# Mutations in a minibinder against an Okeania Swt1-like HEPN domain-containing protein

The target was a Swt1-like HEPN domain-containing protein from Okeania.

Target sequence: MITKKQPSIDDYGDLIYKSLKLLAQALYPYIEERMREYYSDNWLKEAKNILKNQQGLNKRNLDEALRKDVSLHLKLIYKLWDNIFQYDLSQETEKSKSKVKKLLDIRNNFAHFLPFPKKKADIALDSIIQLLKTINAAEVENVEKMKNRKY

Starting minibinder sequence: SDDEDDEELDRRVRRIVRQARKLIKNLSEDNAEEIIEKIGKVYKRDPAAFEELLILHIAALEKEEKNGNNSEAIQQGLRQAKFGLRMFRKANQ

Predicted starting complex, target first:
Amino acid sequence: MITKKQPSIDDYGDLIYKSLKLLAQALYPYIEERMREYYSDNWLKEAKNILKNQQGLNKRNLDEALRKDVSLHLKLIYKLWDNIFQYDLSQETEKSKSKVKKLLDIRNNFAHFLPFPKKKADIALDSIIQLLKTINAAEVENVEKMKNRKY
Amino acid sequence: SDDEDDEELDRRVRRIVRQARKLIKNLSEDNAEEIIEKIGKVYKRDPAAFEELLILHIAALEKEEKNGNNSEAIQQGLRQAKFGLRMFRKANQ
């Protein structure tokens, strides 16, 4: 007997989780490249200094967390907007900076196990795809492929 | 009002430009980072002043370097200012 499979909040949550992982994978080398250009070999020390007030960072290896945690990436982009990231990510006023803040809110909603119904998931995926395209990240193809399979 | 907010933003940016010029004129190892941070705030509202300030700051930093100041603060300031100018010109092609 074959039962009809219905999407659930968990199905959209899994899609968002995988998309946020791909975003972190793309953002880490992008951030490292820009911060190395700006701070040279001291970039990781400067990143740690900027992030030292973040919840949970004093309890774990920040180097390992930074490689994987998209919330840290988005916080660095936001905090270093004026000096490093505005040139790539915005040709307009603060509109692109507010998109970074919205992505951080999306990630925080996921981390708090809030539901991702289809409309909210669409907004999140479009935001992720837009950022990946802006930094020319190859991971955009993987996110678009996952979105197309689900929809 | 939107007009009142714009005038306030313009006054704030003009103040930042004046402060940055004064700091560049008195460039030291202690203020190089502050100068770059102030210049970054000018970009969106007055891109012409932003570019001018970076050019002035690079010239001041190079003068310090020619005078034998090879400190980390001066070298980092040069890197940061040249980064900003390169990214500005790339974004505005």
């Amino acid at each position: 007997m074959i039962t009809k499979k219905q999407p659930s909040i968990d199905d959209y949550g899994d899609l968002i989780y995988k998309s946020l992982k791909l975003l972190a994978q793309a953002l880490y080398p992008y951030i490292e490249e820009r911060m190395r250009e700006y701070y040279s070999d001291n970039w990781l020390k400067e990143a740690k200094n900027i992030l030292k007030n973040q919840q949970g960072l004093n309890k774990r290896n920040l180097d390992e967390a930074l490689r994987k945690d998209v919330s840290l990436h988005l916080k660095l982009i936001y905090k270093l907007w004026d000096n490093i990231f505005q040139y790539d990510l915005s040709q307009e006023t603060e509109k692109s900076k507010s998109k970074v803040k919205k992505l951080l809110d999306i990630r925080n909603n996921f981390a708090h196990f809030l539901p991702f119904p289809k409309k909210k998931a669409d907004i999140a995926l479009d935001s992720i795809i837009q950022l990946l395209k802006t930094i020319n990240a190859a991971e955009v193809e993987n996110v678009e492929k996952m979105k197309n399979r689900k929809y | 009002s939107d007009d009142e907010d714009d005038e306030e933003l313009d006054r704030r940016v003009r103040r930042i430009v004046r402060q940055a010029r004064k700091l560049i004129k008195n460039l030291s190892e202690d203020n190089a980072e502050e100068i770059i941070e102030k210049i970054g705030k000018v970009y969106k509202r007055d891109p012409a002043a932003f570019e001018e300030l970076l050019i002035l700051h690079i010239a001041a930093l190079e003068k310090e370097e020619k005078n034998g100041n090879n400190s980390e603060a001066i070298q980092q300031g040069l890197r940061q200012a040249k980064f900003g100018l390169r990214m500005f010109r790339k974004a505005n092609q």

All structures and binding changes described here were predicted by computation, and none was measured.

## Y43→T

The first candidate changed Y43 in binder helix 2, which rested against target Q86 and Y87. The Y43→T variant was predicted to bind far less tightly than the parent sequence, here the starting design. No reliable complex was obtained, possibly because the short, branched threonine could not cover the same surface as the ring.

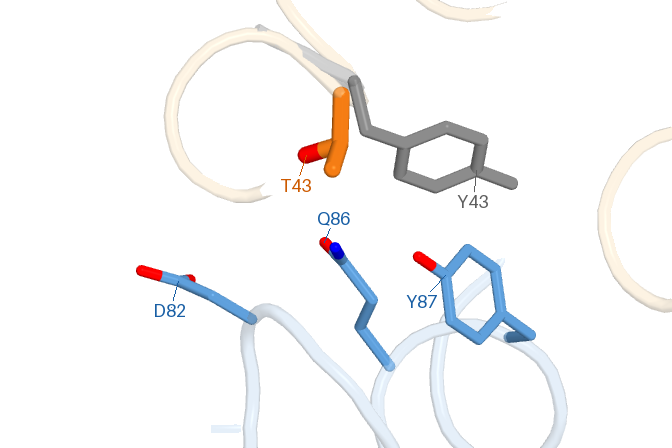
Binder Y43→T near target D82, Q86 and Y87, with the old side chain in gray, the new one in orange and target residues in blue. The close-ups each come from a single predicted structure, whose polar contacts are dashed; a bond that most other predictions lack is treated as absent in the text.

## R79→Y and Q80→F

In binder helix 4, R79 lay against target E37, Y38 and S40, and Q80 against target Y38. The binder bearing R79→Y and Q80→F was modelled as engaging the target much less tightly than the parent sequence. Its placement was uncertain. Rigid rings may have fitted poorly where flexible polar chains had been, but neither mutation was tested alone.

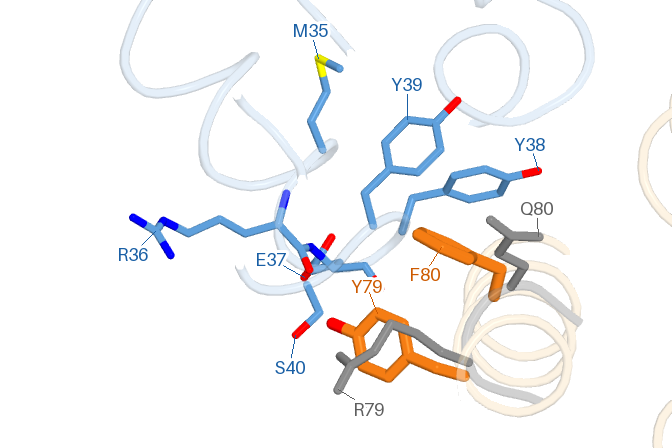
Binder R79→Y and Q80→F with target E37, Y38, Y39 and S40.

## Y43→S

Serine replaced the binder tyrosine that contacted target Q86 and Y87. Y43→S made for a far worse predicted binder than the parent sequence, with no dependable bound structure. Serine retained a hydroxyl but lacked the ring, suggesting that a small polar group was insufficient here.

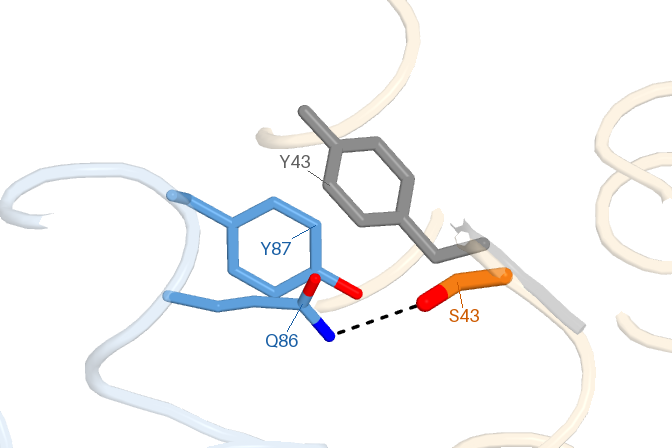
Binder Y43→S beside target Q86 and Y87.

## K44→V

Binder K44, in helix 2, only grazed target T93. Incorporating K44→V was expected to reduce affinity relative to the parent sequence. The valine brushed target Q86 and S90 instead. Its shorter reach, lack of charge or lower helix propensity could have mattered, although such faint contacts did not establish a cause.

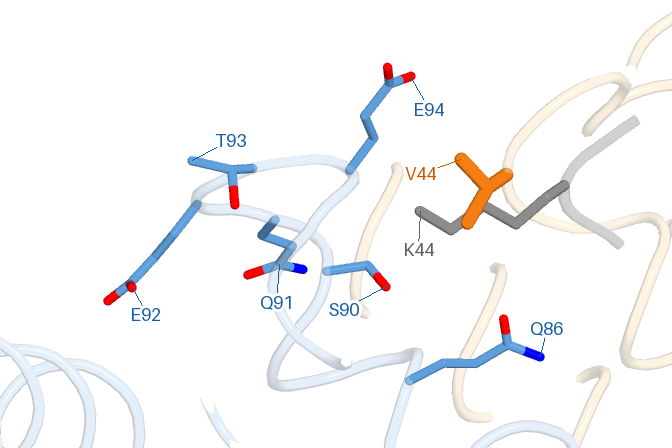
Binder K44→V with target Q86, S90, T93 and E94.

## Y43→F

This mutation removed only the hydroxyl from the binder ring lying on target Q86 and Y87. Introduced into the parent sequence, Y43→F produced essentially no change in computed binding and was not carried forward. Phenylalanine kept the same contacts, implying that the ring mattered and the hydroxyl was dispensable.

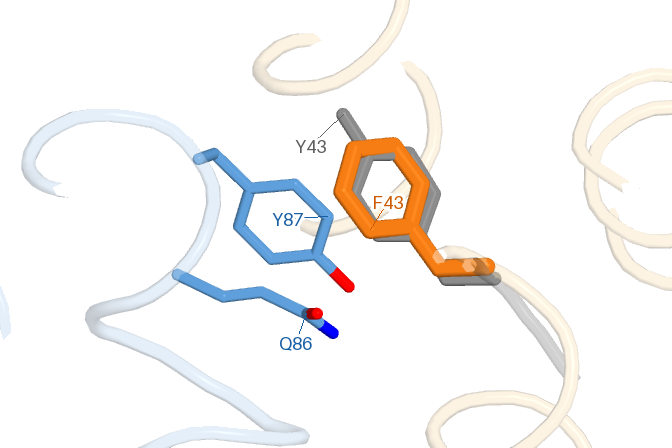
Binder Y43→F beside target Q86 and Y87.

## F83→Y and M87→W

Binder F83, in helix 4, sat among target R34, E37, Y38, I84 and Y87, while binder M87, a turn away, touched target R34 and Y87. The variant with F83→Y and M87→W was predicted to bind much more weakly than the parent sequence. It could not be placed reliably. Both mutations added bulk and may have crowded a closely fitted patch, though their effects were not separated.

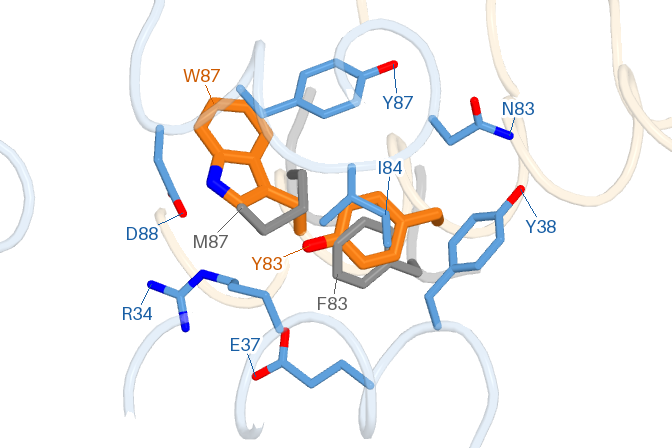
Binder F83→Y and M87→W with target R34, E37, Y38, I84 and Y87.

## Y43→R

Arginine took the place of binder Y43, next to target Q86 and Y87. In the prediction, the binder bearing Y43→R engaged the target far less tightly than the parent sequence. No well-defined complex emerged. A flexible, charged chain was probably a poor substitute for a broad aromatic face, despite its length.

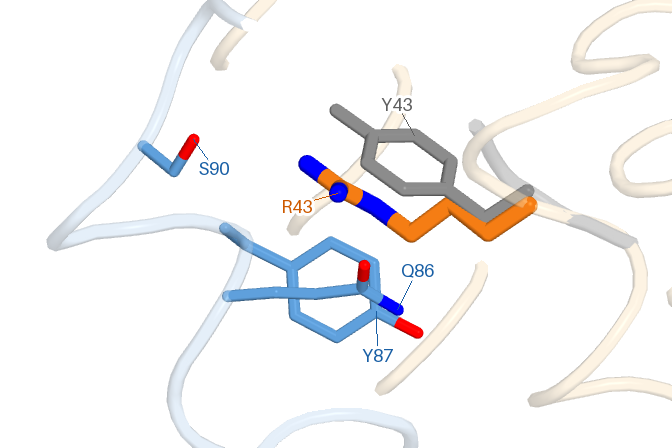
Binder Y43→R near target Q86, Y87 and S90.

## Y43→M and R79→L

This candidate altered binder Y43, which met target Q86 and Y87, and binder R79, which met target E37, Y38 and S40. Together, Y43→M and R79→L made for a much worse modelled binder than the parent sequence. The bound arrangement was unresolved. Loss of the ring was consistent with the other results at position 43, but removing arginine from beside an acidic target residue may also have contributed.

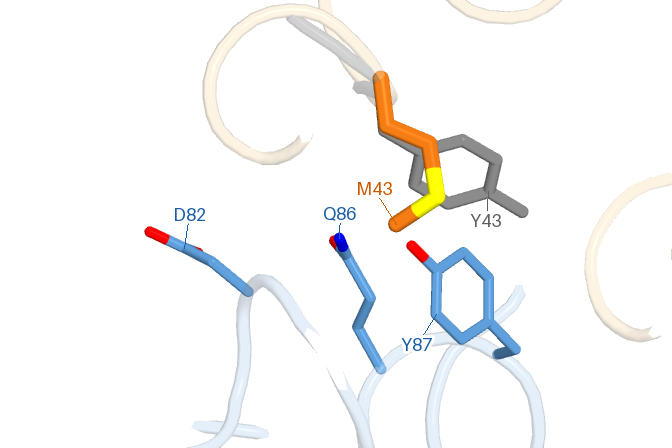
Binder Y43→M near target D82, Q86 and Y87.

## E37→D

The binder's own E37, in helix 2, made marginal contact with target N83. Incorporating E37→D was predicted to boost affinity, and this candidate became the parent sequence. The aspartate formed a hydrogen bond with target N83. Shortening the chain by a methylene preserved the charge and probably held the carboxylate in a better position, with less flexibility to lose on binding.

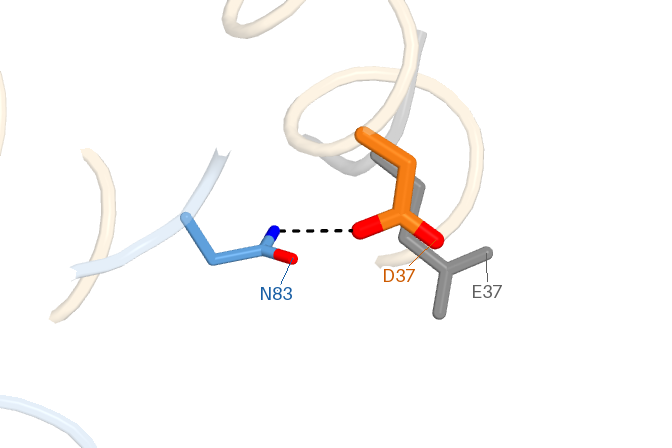
Binder E37→D beside target N83.

## F83→L and G84→Y

Binder F83 contacted target R34, E37, Y38, I84 and Y87, and the adjacent G84 just reached target Y87. Introduced into the parent sequence, F83→L and G84→Y produced a large loss in computed binding. There was no trustworthy structure to inspect. Leucine may have underfilled the phenylalanine site, or tyrosine may have been too large for the space beside it.

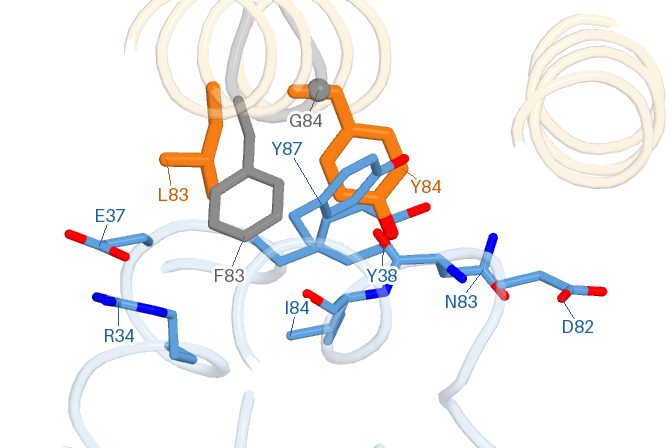
Binder F83→L and G84→Y with target R34, Y38, N83, I84 and Y87.

## G84→V and K90→E

In binder helix 4, G84 skimmed target Y87, and K90 held its positive charge near the likewise positive target R34. The variant with G84→V and K90→E was expected to bind about as well as the parent sequence, which was retained.

Binder V84 packed against target Y87, and E90 had no persistent target contact. Elsewhere, binder R86 gained a salt bridge to target E37, while binder F83 lost its packing on target Y87. Gains and losses may have cancelled, since relieving the apparent charge repulsion brought no net benefit in this pairing.

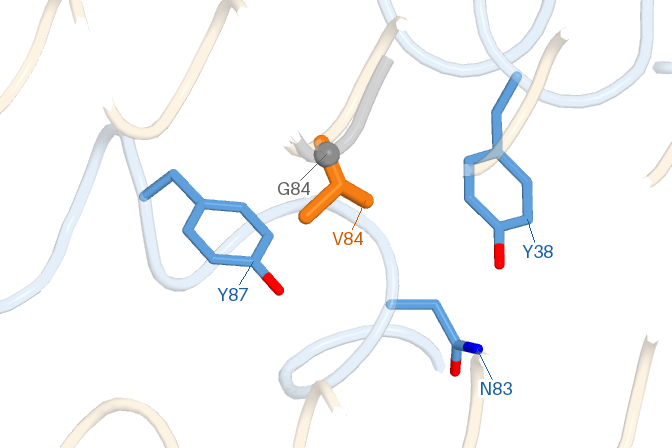
Binder G84→V with target Y38, N83 and Y87.

## Q80→M and R86→E

Binder Q80 leaned on target Y38, and binder R86, also in helix 4, lightly touched target E37. The binder bearing Q80→M and R86→E was computed to engage the target far less tightly than the parent sequence.

Binder M80 contacted target Y38 and Y39, but E86 had no stable partner, and binder F83 again lost contact with target Y87. That loss had been tolerated in the preceding candidate, so the contacts did not fully explain the result. Repulsion between the new glutamate and target E37 was plausible, but was not tested in isolation.

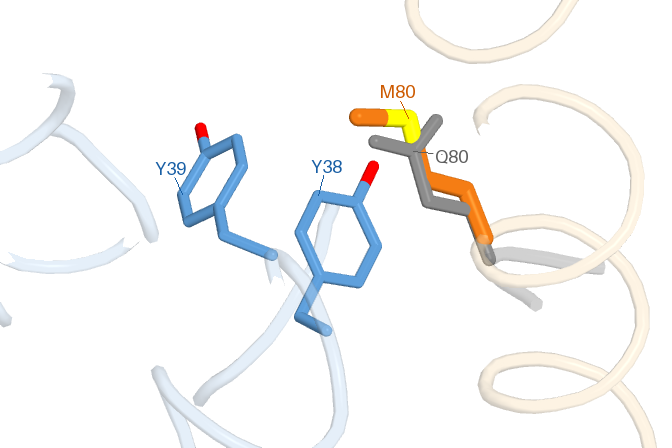
Binder Q80→M beside target Y38 and Y39.

## F50→I

F50 extended from binder helix 3 to lie against target Y87. F50→I made for a far worse predicted binder than the parent sequence, without a credible bound position. The branched isoleucine probably could not reproduce the contact between rings, and may also have disturbed packing among the binder's helices.

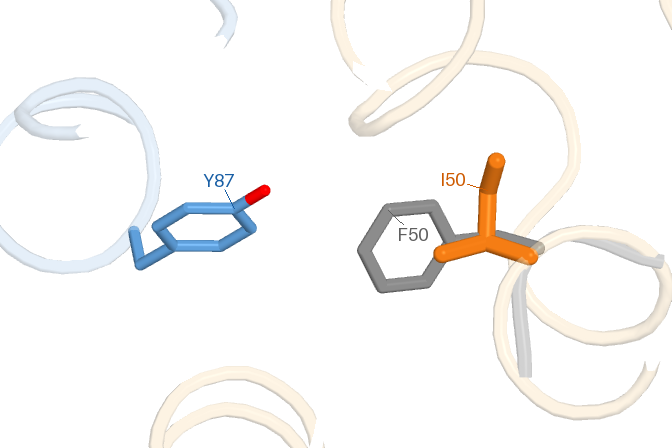
Binder F50→I beside target Y87.

## L56→K and Q76→M

Binder L56, in helix 3, had no lasting contact with the target, while binder Q76, in helix 4, grazed target Y39. Incorporating L56→K and Q76→M raised the predicted affinity, and both mutations passed into the parent sequence.

Binder M76 settled against target Y39, whereas K56 still had no regular target partner. Binder K41 also gained a salt bridge to target D82, and binder R79 gained hydrogen bonds to the backbone of target R36 and E37. A pliable, nonpolar methionine on an aromatic ring offered a likely explanation, but an indirect contribution from the lysine could not be excluded.

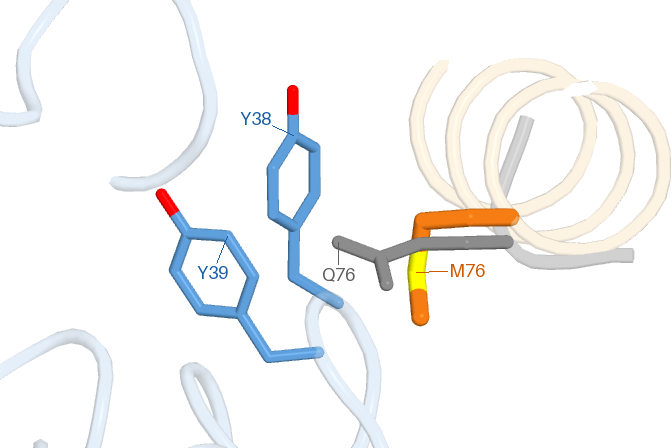
Binder Q76→M beside target Y38 and Y39.

## Q80→I

Isoleucine replaced binder Q80, which rested on target Y38. Introduced into the parent sequence, Q80→I produced a steep loss in modelled binding. The complex was poorly defined. Branching near the backbone or loss of the polar amide may have spoiled the fit, suggesting that hydrophobicity alone did not suit this site.

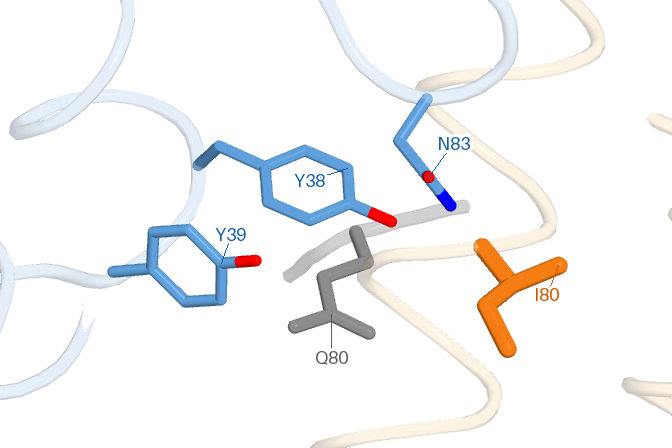
Binder Q80→I with target Y38, Y39 and N83.

## F83→D and K90→L

Binder F83 was surrounded by target R34, E37, Y38, I84 and Y87, and binder K90 lay near target R34. The variant with F83→D and K90→L was predicted to bind far less tightly than the parent sequence. Its contacts could not be assigned reliably. A small carboxylate in a partly nonpolar site beside target E37 was the likelier liability, although the mutations were not separated.

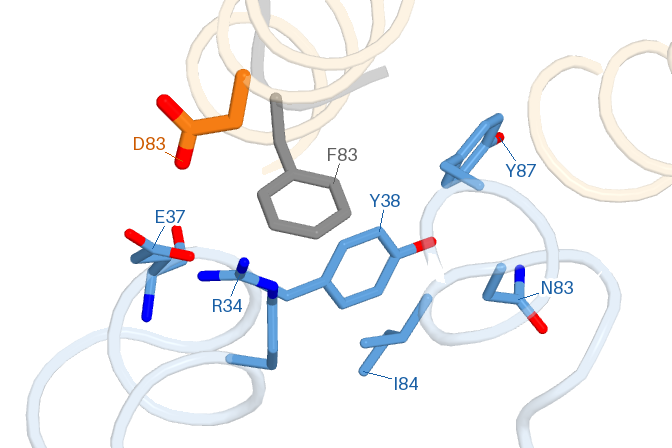
Binder F83→D with target R34, E37, Y38, I84 and Y87.

## Y43→N and M76→F

Binder Y43 contacted target Q86 and Y87, and binder M76 contacted target Y39. The binder bearing Y43→N and M76→F was expected to engage the target much less tightly than the parent sequence. No convincing complex resulted. The outcome matched those of other candidates lacking a ring at position 43, so it revealed little about phenylalanine at position 76.

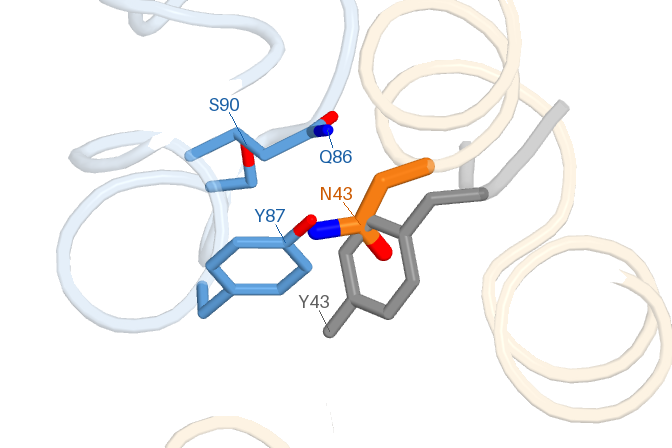
Binder Y43→N near target Q86, Y87 and S90.

## The design carrying E37→D, L56→K and Q76→M

The best candidate overall combined E37→D, L56→K and Q76→M. It was predicted to bind far better than the starting design, and its interface was modelled with confidence.

Final sequence: SDDEDDEELDRRVRRIVRQARKLIKNLSEDNAEEIIDKIGKVYKRDPAAFEELLIKHIAALEKEEKNGNNSEAIQMGLRQAKFGLRMFRKANQ

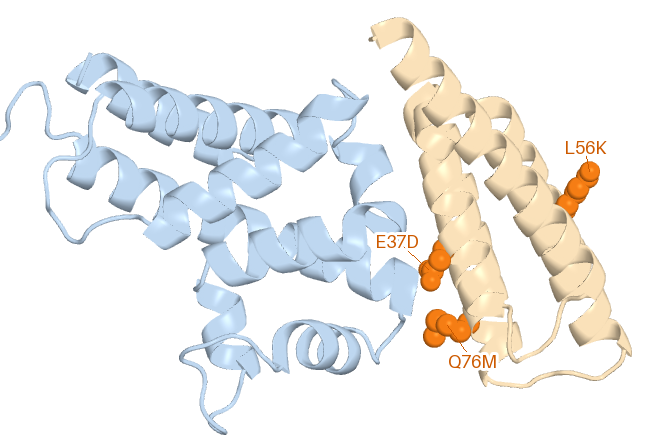
The final complex, with the target in pale blue, the binder in pale orange and the side chains that differ from the start as orange spheres.

The predictions favored a binder that gathered aromatic and nonpolar side chains around target Y87. Binder position 43 accepted tyrosine or phenylalanine, and position 50 preferred phenylalanine to isoleucine. Binder F83, which spanned target R34, E37, Y38, I84 and Y87, and the neighboring M87 appeared best retained, although they were changed only in paired mutations.

Around this center, the favored design placed a short acid at binder position 37 for target N83 and a methionine at position 76 for target Y39. Binder K41 paired with target D82, and the backbone of binder G40 hydrogen-bonded to target Q86. Long polar chains completed the interface: binder K44 lay along target T93 and E94 and hydrogen-bonded to the T93 backbone, binder R79 reached the backbone of target R36 and E37, and binder Q80 rested on target Y38.

The predictions argued against nonaromatic residues at binder position 43, valine at 44 and isoleucine at 50 or 80. With less certainty, the paired mutations also disfavored replacing binder R79, changing the size or polarity of F83, enlarging M87, and placing an acid at position 86 near target E37.